User: How does a binder grip a site made mostly of loops, where acidic side chains lie among exposed hydrophobic ones? The target is an alpha/beta fold hydrolase from Vibrio.

Target sequence: MSVTVIISPGYGDSSPDHWQTWLNETLPNSVRVEQINWLSPQRDEWIEGVQRAVESVEGPIILVGHSCGSVAITQWAQRYADSRVLGAILVAPADVDDDYAMEEIKVQRPLMLAKLPFPTVVVCSDNDIHVSVERAHYFAECWGSKAVHVLNQAGHINADNGYGSWPQMLEWIEELAKAW

Starting minibinder: MSKHKKLTKDEIREIVRNIVREYLGKGNPELDKLAENLAESIIEGIEKPEEELEEVLEKVEEALDKYLSKGEEFAKAELRHLVRLAMKQKEEER

Predicted structure:
Amino acid sequence: MSVTVIISPGYGDSSPDHWQTWLNETLPNSVRVEQINWLSPQRDEWIEGVQRAVESVEGPIILVGHSCGSVAITQWAQRYADSRVLGAILVAPADVDDDYAMEEIKVQRPLMLAKLPFPTVVVCSDNDIHVSVERAHYFAECWGSKAVHVLNQAGHINADNGYGSWPQMLEWIEELAKAW
Amino acid sequence: MSKHKKLTKDEIREIVRNIVREYLGKGNPELDKLAENLAESIIEGIEKPEEELEEVLEKVEEALDKYLSKGEEFAKAELRHLVRLAMKQKEEER
């Protein structure tokens, strides 16, 4: 039974040039989460967007999020239990609880900061204006993540930060799949 | 408060350029010029007292008003965030 990767984009969706679009096009089995409103990551709506994608597939799942899409995965995991999930890769999880968070993403508050029921990897950047390295490590501690990868000057890890494709992501996905 | 790496002028220019390219488009000289003008407006604006934050935000948003798209709204949101962060860091330096 093959693994399906569920891709959860953040605020603003993922452009055609984005590594999440590349991932969706490159993987043999993947599904992209569809959100009703990419301008407003309403907590309950974005949880249900993740759930619709999870329900649309059979077999083992790996979740891959970016920004508010990473946050949605963690909040989804608190609401729904699904034993098919092998793990998640949480890229640049947006610090929606930060006093200085972008106003538009505060609707996703509060962060879910409890241990996740599956292994996770957190990936962040040392110059991301949406989440600091310190906060990313704190999240990983709360979630019980098995690794934190800090990228050098990768910004918010978008296409124009050099992440139009991301071969390393395939390796992280494979590692989570092997632990199954 | 000091969780984020302090932003240099060059970093602000690069972030603004990336926001415009991500949400409004690339390969367009008009948008590249817009990004340059926005970055300089932000760099000037963050030297102002924090009490003038809304004036700085209005100027930045006005520069985007001719774009009537979802991309415009995303770009405005990201630029507001950048300005708020940069002005706070400048205030802390005082």

Model: It has to cover the greasy patches while giving polar groups partners to replace the water they lose. This 94-residue binder approaches with helix 1, helix 4 and its N-terminal loop. All structures and outcomes here are computed predictions, with no binding measured.

User: Tighter or looser binding after Asn18→Ser, Lys66→Pro and Phe74→Ile in the binder?

Model: Much tighter, as predicted, so this becomes the current lead, the basis for further substitutions. In helix 1, Ser18 hydrogen-bonds to target Asp160, which asparagine only rested against, and binder Glu22 gains hydrogen bonds to the nearby target backbone. In helix 4, Ile74 keeps phenylalanine's contacts with target Tyr11, Gly12 and Leu39 but leaves Trp38. Loop position 66 has no lasting contact either way. This round cannot divide the credit.

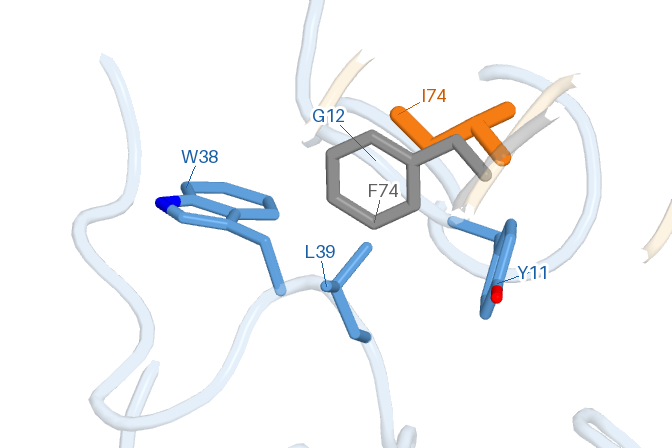
Phe74→Ile, with the old side chain gray, the new one orange, and target Tyr11, Gly12, Trp38 and Leu39 blue. Throughout, dashed lines are the polar contacts of just the one model drawn; only those that persist from model to model count as bonds in the text.

User: What do Lys70→Asn, Ala77→Lys and Lys88→Trp do to binding?

Model: They weaken predicted binding and are dropped. All lie in helix 4. Asn70 loses target Leu39, and Lys77 forms a salt bridge with target Glu104 but gives up alanine's fit against Tyr11 and Met102. Trp88 engages target Tyr100 much as lysine did. The new charge pair may not repay the lost packing.

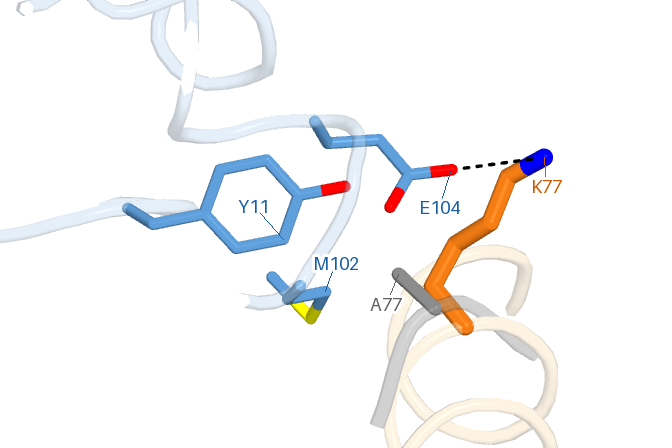
Ala77→Lys beside target Tyr11, Met102 and Glu104.

User: Does the Met1→Ser variant bind more tightly or more loosely than the current lead?

Model: Neither; it is predicted to bind about as well. Neither residue holds on to the target from this end of the chain, and Met1 stays.

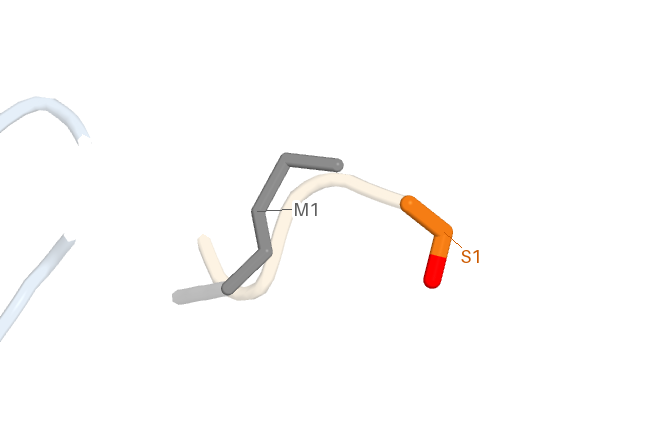
Met1→Ser, with the old binder laid onto the new pose and no target residue close enough to draw.

User: Is Lys70→Tyr an improvement over the current lead?

Model: Yes, a predicted improvement, and it is kept. Lysine touched only target Leu39. Tyrosine retains that contact, lies against target Gly12 and hydrogen-bonds to its backbone. A ring with a polar tip plausibly suits this spot, where a hydrophobic side chain adjoins exposed backbone.

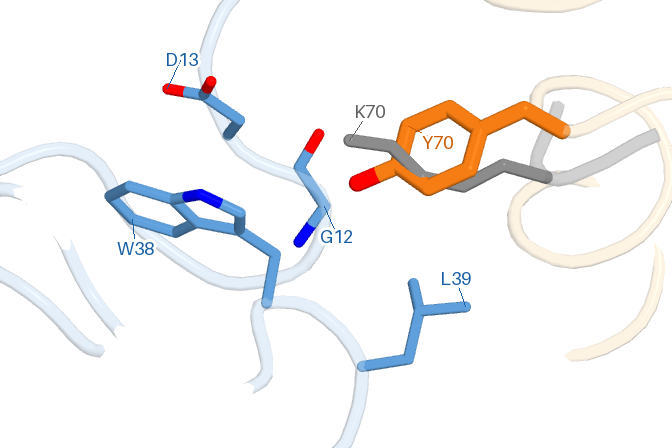
Lys70→Tyr beside target Gly12, Asp13, Trp38 and Leu39.

User: Tighter or looser after Met1→Ser, Lys3→His and Glu73→Ile?

Model: Looser in the prediction, so the lead stands. Previously with little contact, loop positions 1 and 3 now make backbone hydrogen bonds to target Asp99 and Ser132 respectively, and His3 meets target Arg135. In helix 4, Ile73 touches target Leu39 as glutamate did. These contacts do not explain the decline.

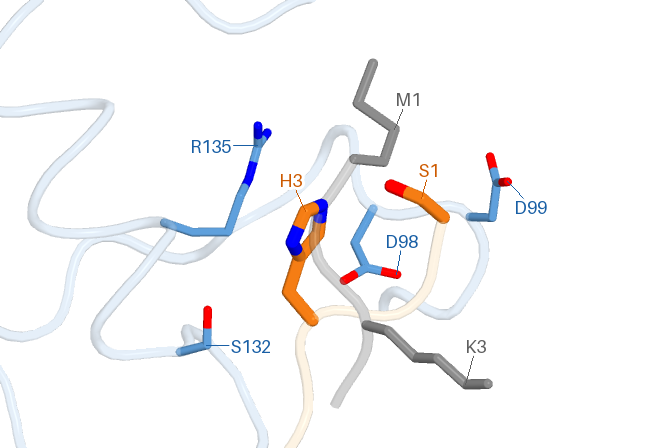
Lys3→His and Met1→Ser near target Asp98, Asp99, Ser132 and Arg135.

User: What does Leu68→Lys do to binding?

Model: It strengthens predicted binding and carries forward. Neither residue at this loop position has a stable target contact, although binder His4 gains contacts with target Val131 and Ser132, and binder Glu22 with target Asp160. The effect may be indirect: lysine could suit a solvent-facing loop or complement the target's negative charge.

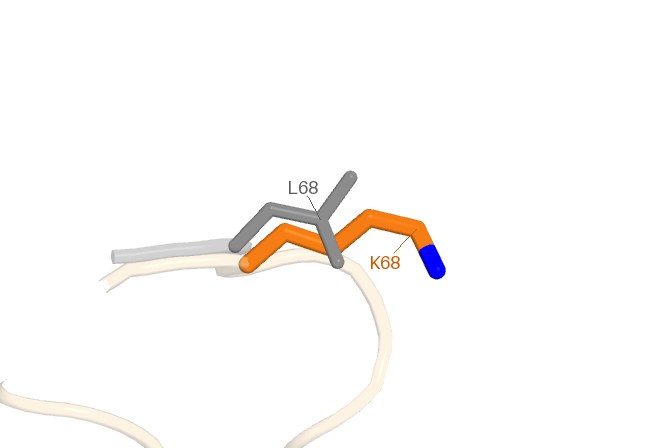
Leu68→Lys, with no target residue near enough to draw.

User: Does Lys5→Leu make the binder hold more tightly or more loosely?

Model: Neither; computed binding is about the same, and Lys5 stays. In the N-terminal loop, lysine grazed target Asp126, while leucine rests against Asn127. Binder His4 loses target Ile129, Val131 and Ser132, perhaps cancelling any gain.

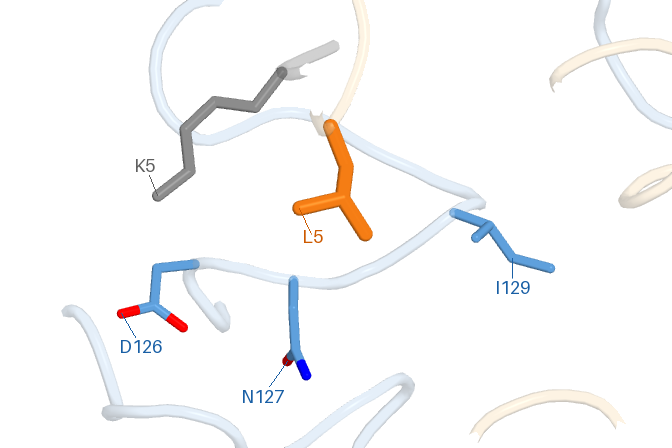
Lys5→Leu near target Asp126, Asn127 and Ile129.

User: Is the variant with Ile15→Met, Tyr23→Ile and Glu78→Pro an improvement?

Model: No, it is a predicted step backward and is discarded. In helix 1, Met15 preserves the contact with target Ile129, but Ile23 loses tyrosine's hydrogen bond to target Asn158. Pro78 loses glutamate's hydrogen bond to target His130 and, lacking a backbone NH, may also distort helix 4. Any of these could contribute.

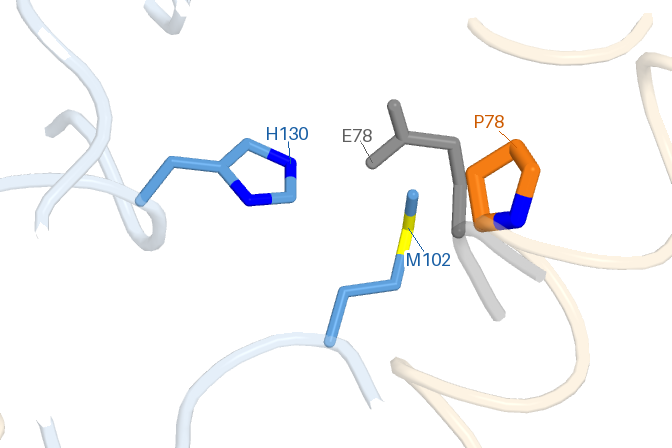
Glu78→Pro beside target Met102 and His130.

User: Tighter or looser after Glu22→Arg?

Model: Far looser, by prediction, so Glu22 stays. From helix 1, glutamate nestles against target Asn158, Ala159 and Asp160 and hydrogen-bonds to the backbone of the latter two. Arginine trades those bonds for a salt bridge with Asp160. The likely lesson is that backbone NH groups here need an acceptor, even though the nearby acidic side chain seems to invite a positive charge.

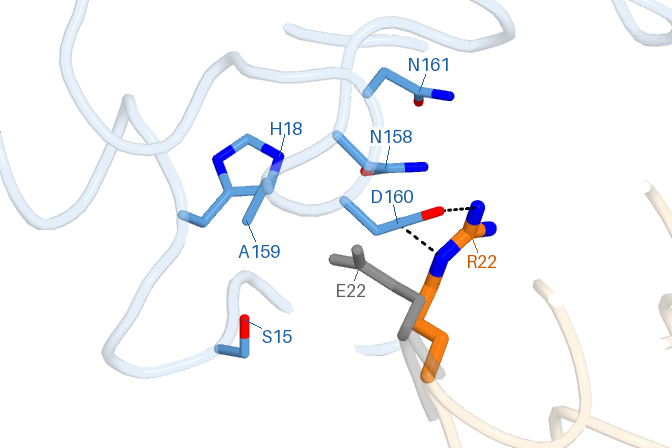
Glu22→Arg with target residues including Asn158, Ala159 and Asp160.

User: What do Glu73→Ala, Leu82→Met and Leu85→Ala do to binding?

Model: They weaken modelled binding, and none is kept. Along helix 4, Ala73 only brushes target Leu39 and Tyr11, and Ala85 no longer reaches target Ile129. Position 82 skims that isoleucine with either side chain. The two truncations probably leave hydrophobic surface uncovered.

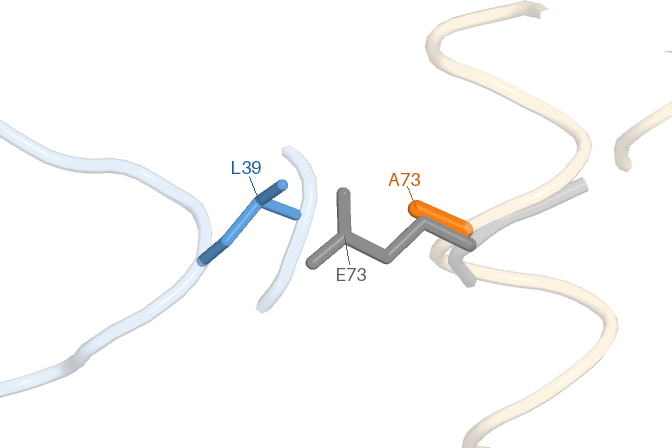
Glu73→Ala beside target Leu39.

User: With Leu7→Ala, Ala77→Glu and Glu78→Thr, does it bind more tightly or more loosely than the current lead?

Model: Much more loosely in the prediction, so the lead is unchanged. Glu77 puts a negative charge beside target Glu104 and loses alanine's contacts with Tyr11 and Met102. Thr78 lacks the hydrogen bond to target His130, and loop residue Ala7 loses a faint contact with target Ile129. Repulsion is a plausible cause, though this round does not isolate it.

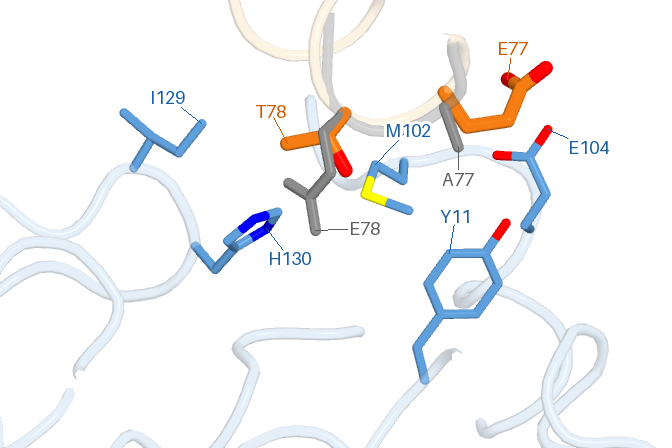
Ala77→Glu and Glu78→Thr near target Tyr11, Met102, Glu104, Ile129 and His130.

User: Do Lys3→His, Asp65→Glu and Glu73→Ile improve on the current lead?

Model: Yes, they improve predicted binding, and all carry forward. Where lysine only grazed the target, His3 leans on target Arg135 and uses its backbone to hydrogen-bond with Asp98 and Ser132. Ile73 keeps the contact with target Leu39, and position 65 in helix 3 stays off the interface. His3 and Ile73 fared worse earlier, alongside Ser1 and without Glu65 or Lys68, so their value seems to depend on context.

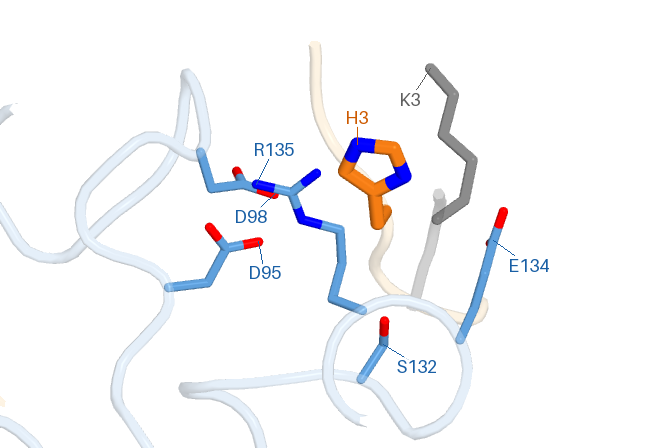
Lys3→His near target Asp95, Asp98, Ser132, Glu134 and Arg135.

User: Tighter or looser after His3→Lys, Tyr70→Lys and Glu78→Leu?

Model: Far looser, as computed, and the set is dropped. The variant cannot be placed reliably, so its contacts are unknown. It removes side chains that engaged target Arg135, Gly12 and His130, and reverses the favorable tyrosine substitution, which may account for part of the loss.

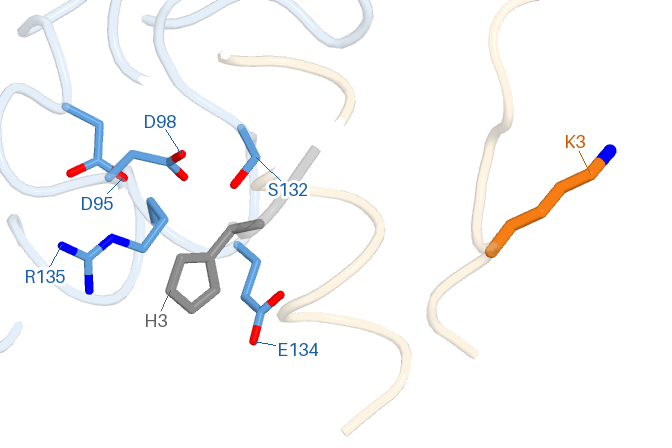
His3→Lys, with the variant laid onto the earlier design's pose, near target Asp98, Ser132 and Arg135.

User: What does Ile73→Leu do to binding?

Model: Nothing notable; predicted binding holds steady, and Ile73 stays. Both isomers sit against target Leu39, suggesting that this contact tolerates either branching pattern.

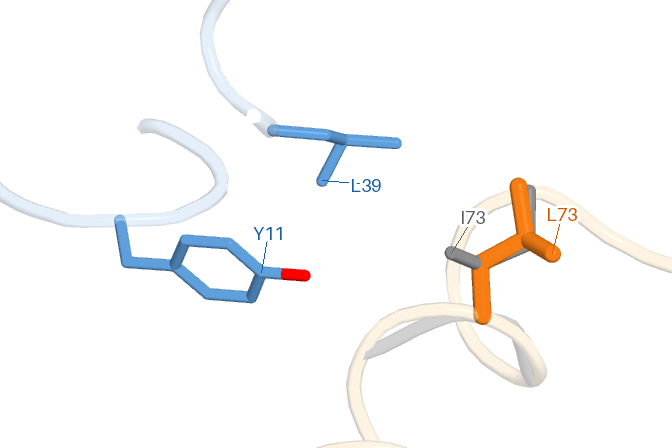
Ile73→Leu beside target Tyr11 and Leu39.

User: Do Glu22→Arg, Ala77→Leu and Arg84→Gln make it bind more tightly or more loosely?

Model: Far more loosely, by prediction, so none is adopted. There is no trustworthy pose from which to read new contacts. Arg22 was already very costly alone. Leucine may also crowd alanine's space among target Tyr11, Met102 and Glu104, while Arg84 in helix 4 had only a glancing contact with target Tyr100 to lose.

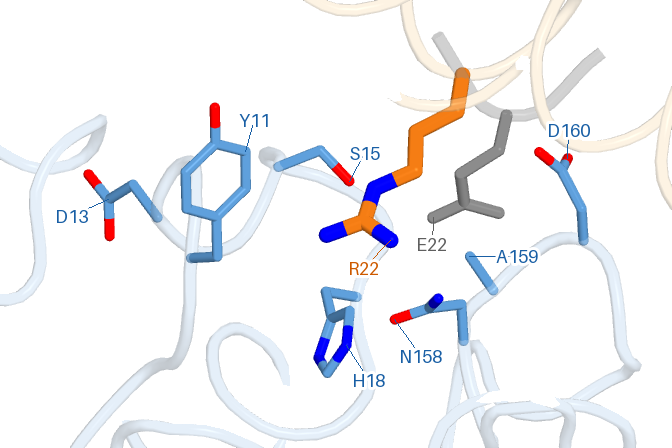
Glu22→Arg with target residues including His18, Asn158, Ala159 and Asp160.

User: Is Glu78→Asn an improvement over the current lead?

Model: No, it is predicted to be on par, and Glu78 stays. Asparagine loses the contact with target Met102 but keeps the hydrogen bond to His130. That suggests a negative charge is dispensable here when the bond survives.

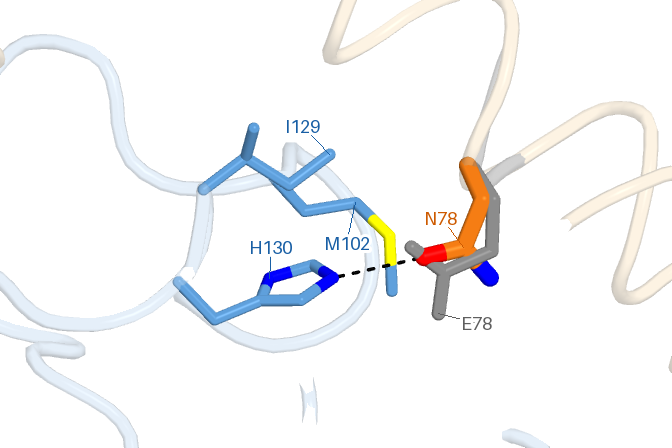
Glu78→Asn beside target Met102, Ile129 and His130.

User: Tighter or looser after Ile74→Phe?

Model: Much looser in the prediction, so Ile74 stays. Both side chains meet target Tyr11, Gly12 and Leu39, but with phenylalanine, binder Tyr23 loses its hydrogen bond to target Asn158, and binder His4 and Glu22 lose some packing. The larger ring may shift the whole binder. This reversal also suggests that Ile74 contributed to the first round's gain.

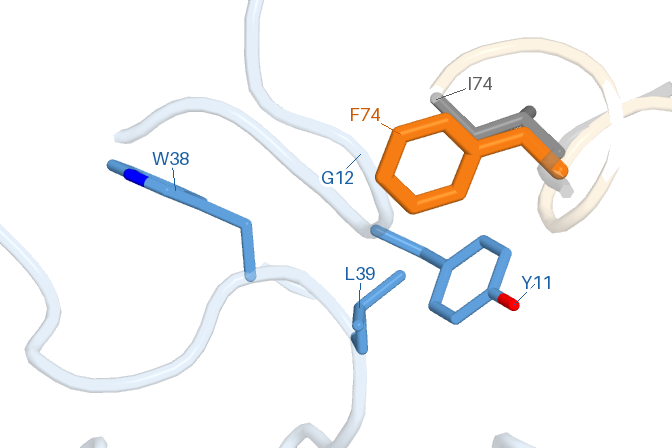
Ile74→Phe beside target Tyr11, Gly12, Trp38 and Leu39.

User: What do Ile15→Ser, Arg21→Glu and Glu78→Asp do to binding?

Model: They greatly weaken predicted binding and are discarded. Ser15 loses isoleucine's contact with target Ile129, and Glu21 replaces a salt bridge to target Asp160 with a like-charge encounter. Asp78 leaves target Met102 but still hydrogen-bonds to His130, as the tolerated asparagine did, so the helix 1 substitutions are the likelier causes.

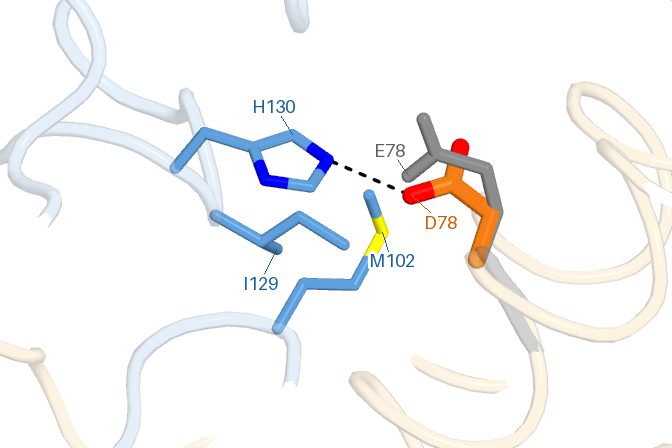
Glu78→Asp beside target Met102, Ile129 and His130.

User: Which design comes out best overall?

Model: The one carrying Lys3→His, Asn18→Ser, Asp65→Glu, Lys66→Pro, Leu68→Lys, Lys70→Tyr, Glu73→Ile and Phe74→Ile. It is predicted to bind far better than the start, with a confidently modelled interface.

Final sequence: MSHHKKLTKDEIREIVRSIVREYLGKGNPELDKLAENLAESIIEGIEKPEEELEEVLEKVEEALEPYKSYGEIIAKAELRHLVRLAMKQKEEER

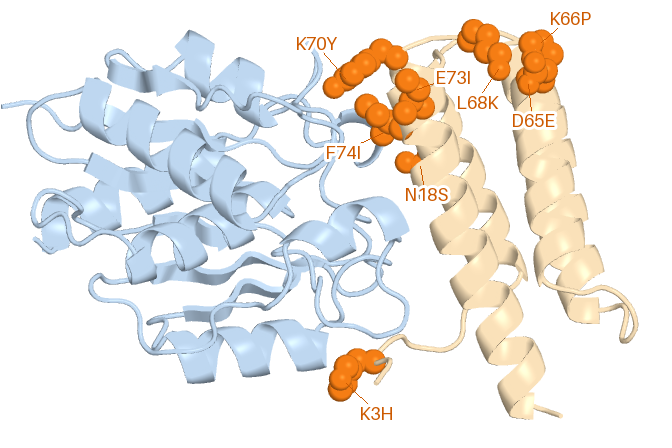
The final complex, with the target pale blue, the binder pale orange and side chains that differ from the start as orange spheres.

User: What does this target want from a binder?

Model: On helix 4, the predictions favor closely fitted hydrophobic contact around target Tyr11, Gly12 and Leu39: tyrosine at 70, which adds a bond to the backbone, isoleucine or leucine at 73, and isoleucine over phenylalanine at 74. Position 78 appears to need a hydrogen-bond partner for target His130, such as glutamate or asparagine. Binder His81 bonds to the backbone of target Tyr100, Met102 and Ile129, though no substitution tests it.

On helix 1, they favor glutamate at 22 for the backbone of target Ala159 and Asp160. Combined substitutions give weaker support for binder Ser18 and Arg21 facing target Asp160, Tyr23 reaching target Asn158, Ile15 joining helix 4's Leu85 over target Ile129, and a small residue at 77.

The clearest things to avoid are arginine at 22 and phenylalanine at 74. Acids at 21 or 77, proline at 78 and shortened hydrophobic side chains also appear in variants predicted to bind more weakly. On this acidic surface, the predictions favor preserving backbone hydrogen bonds and snug packing over trading them for a new salt bridge.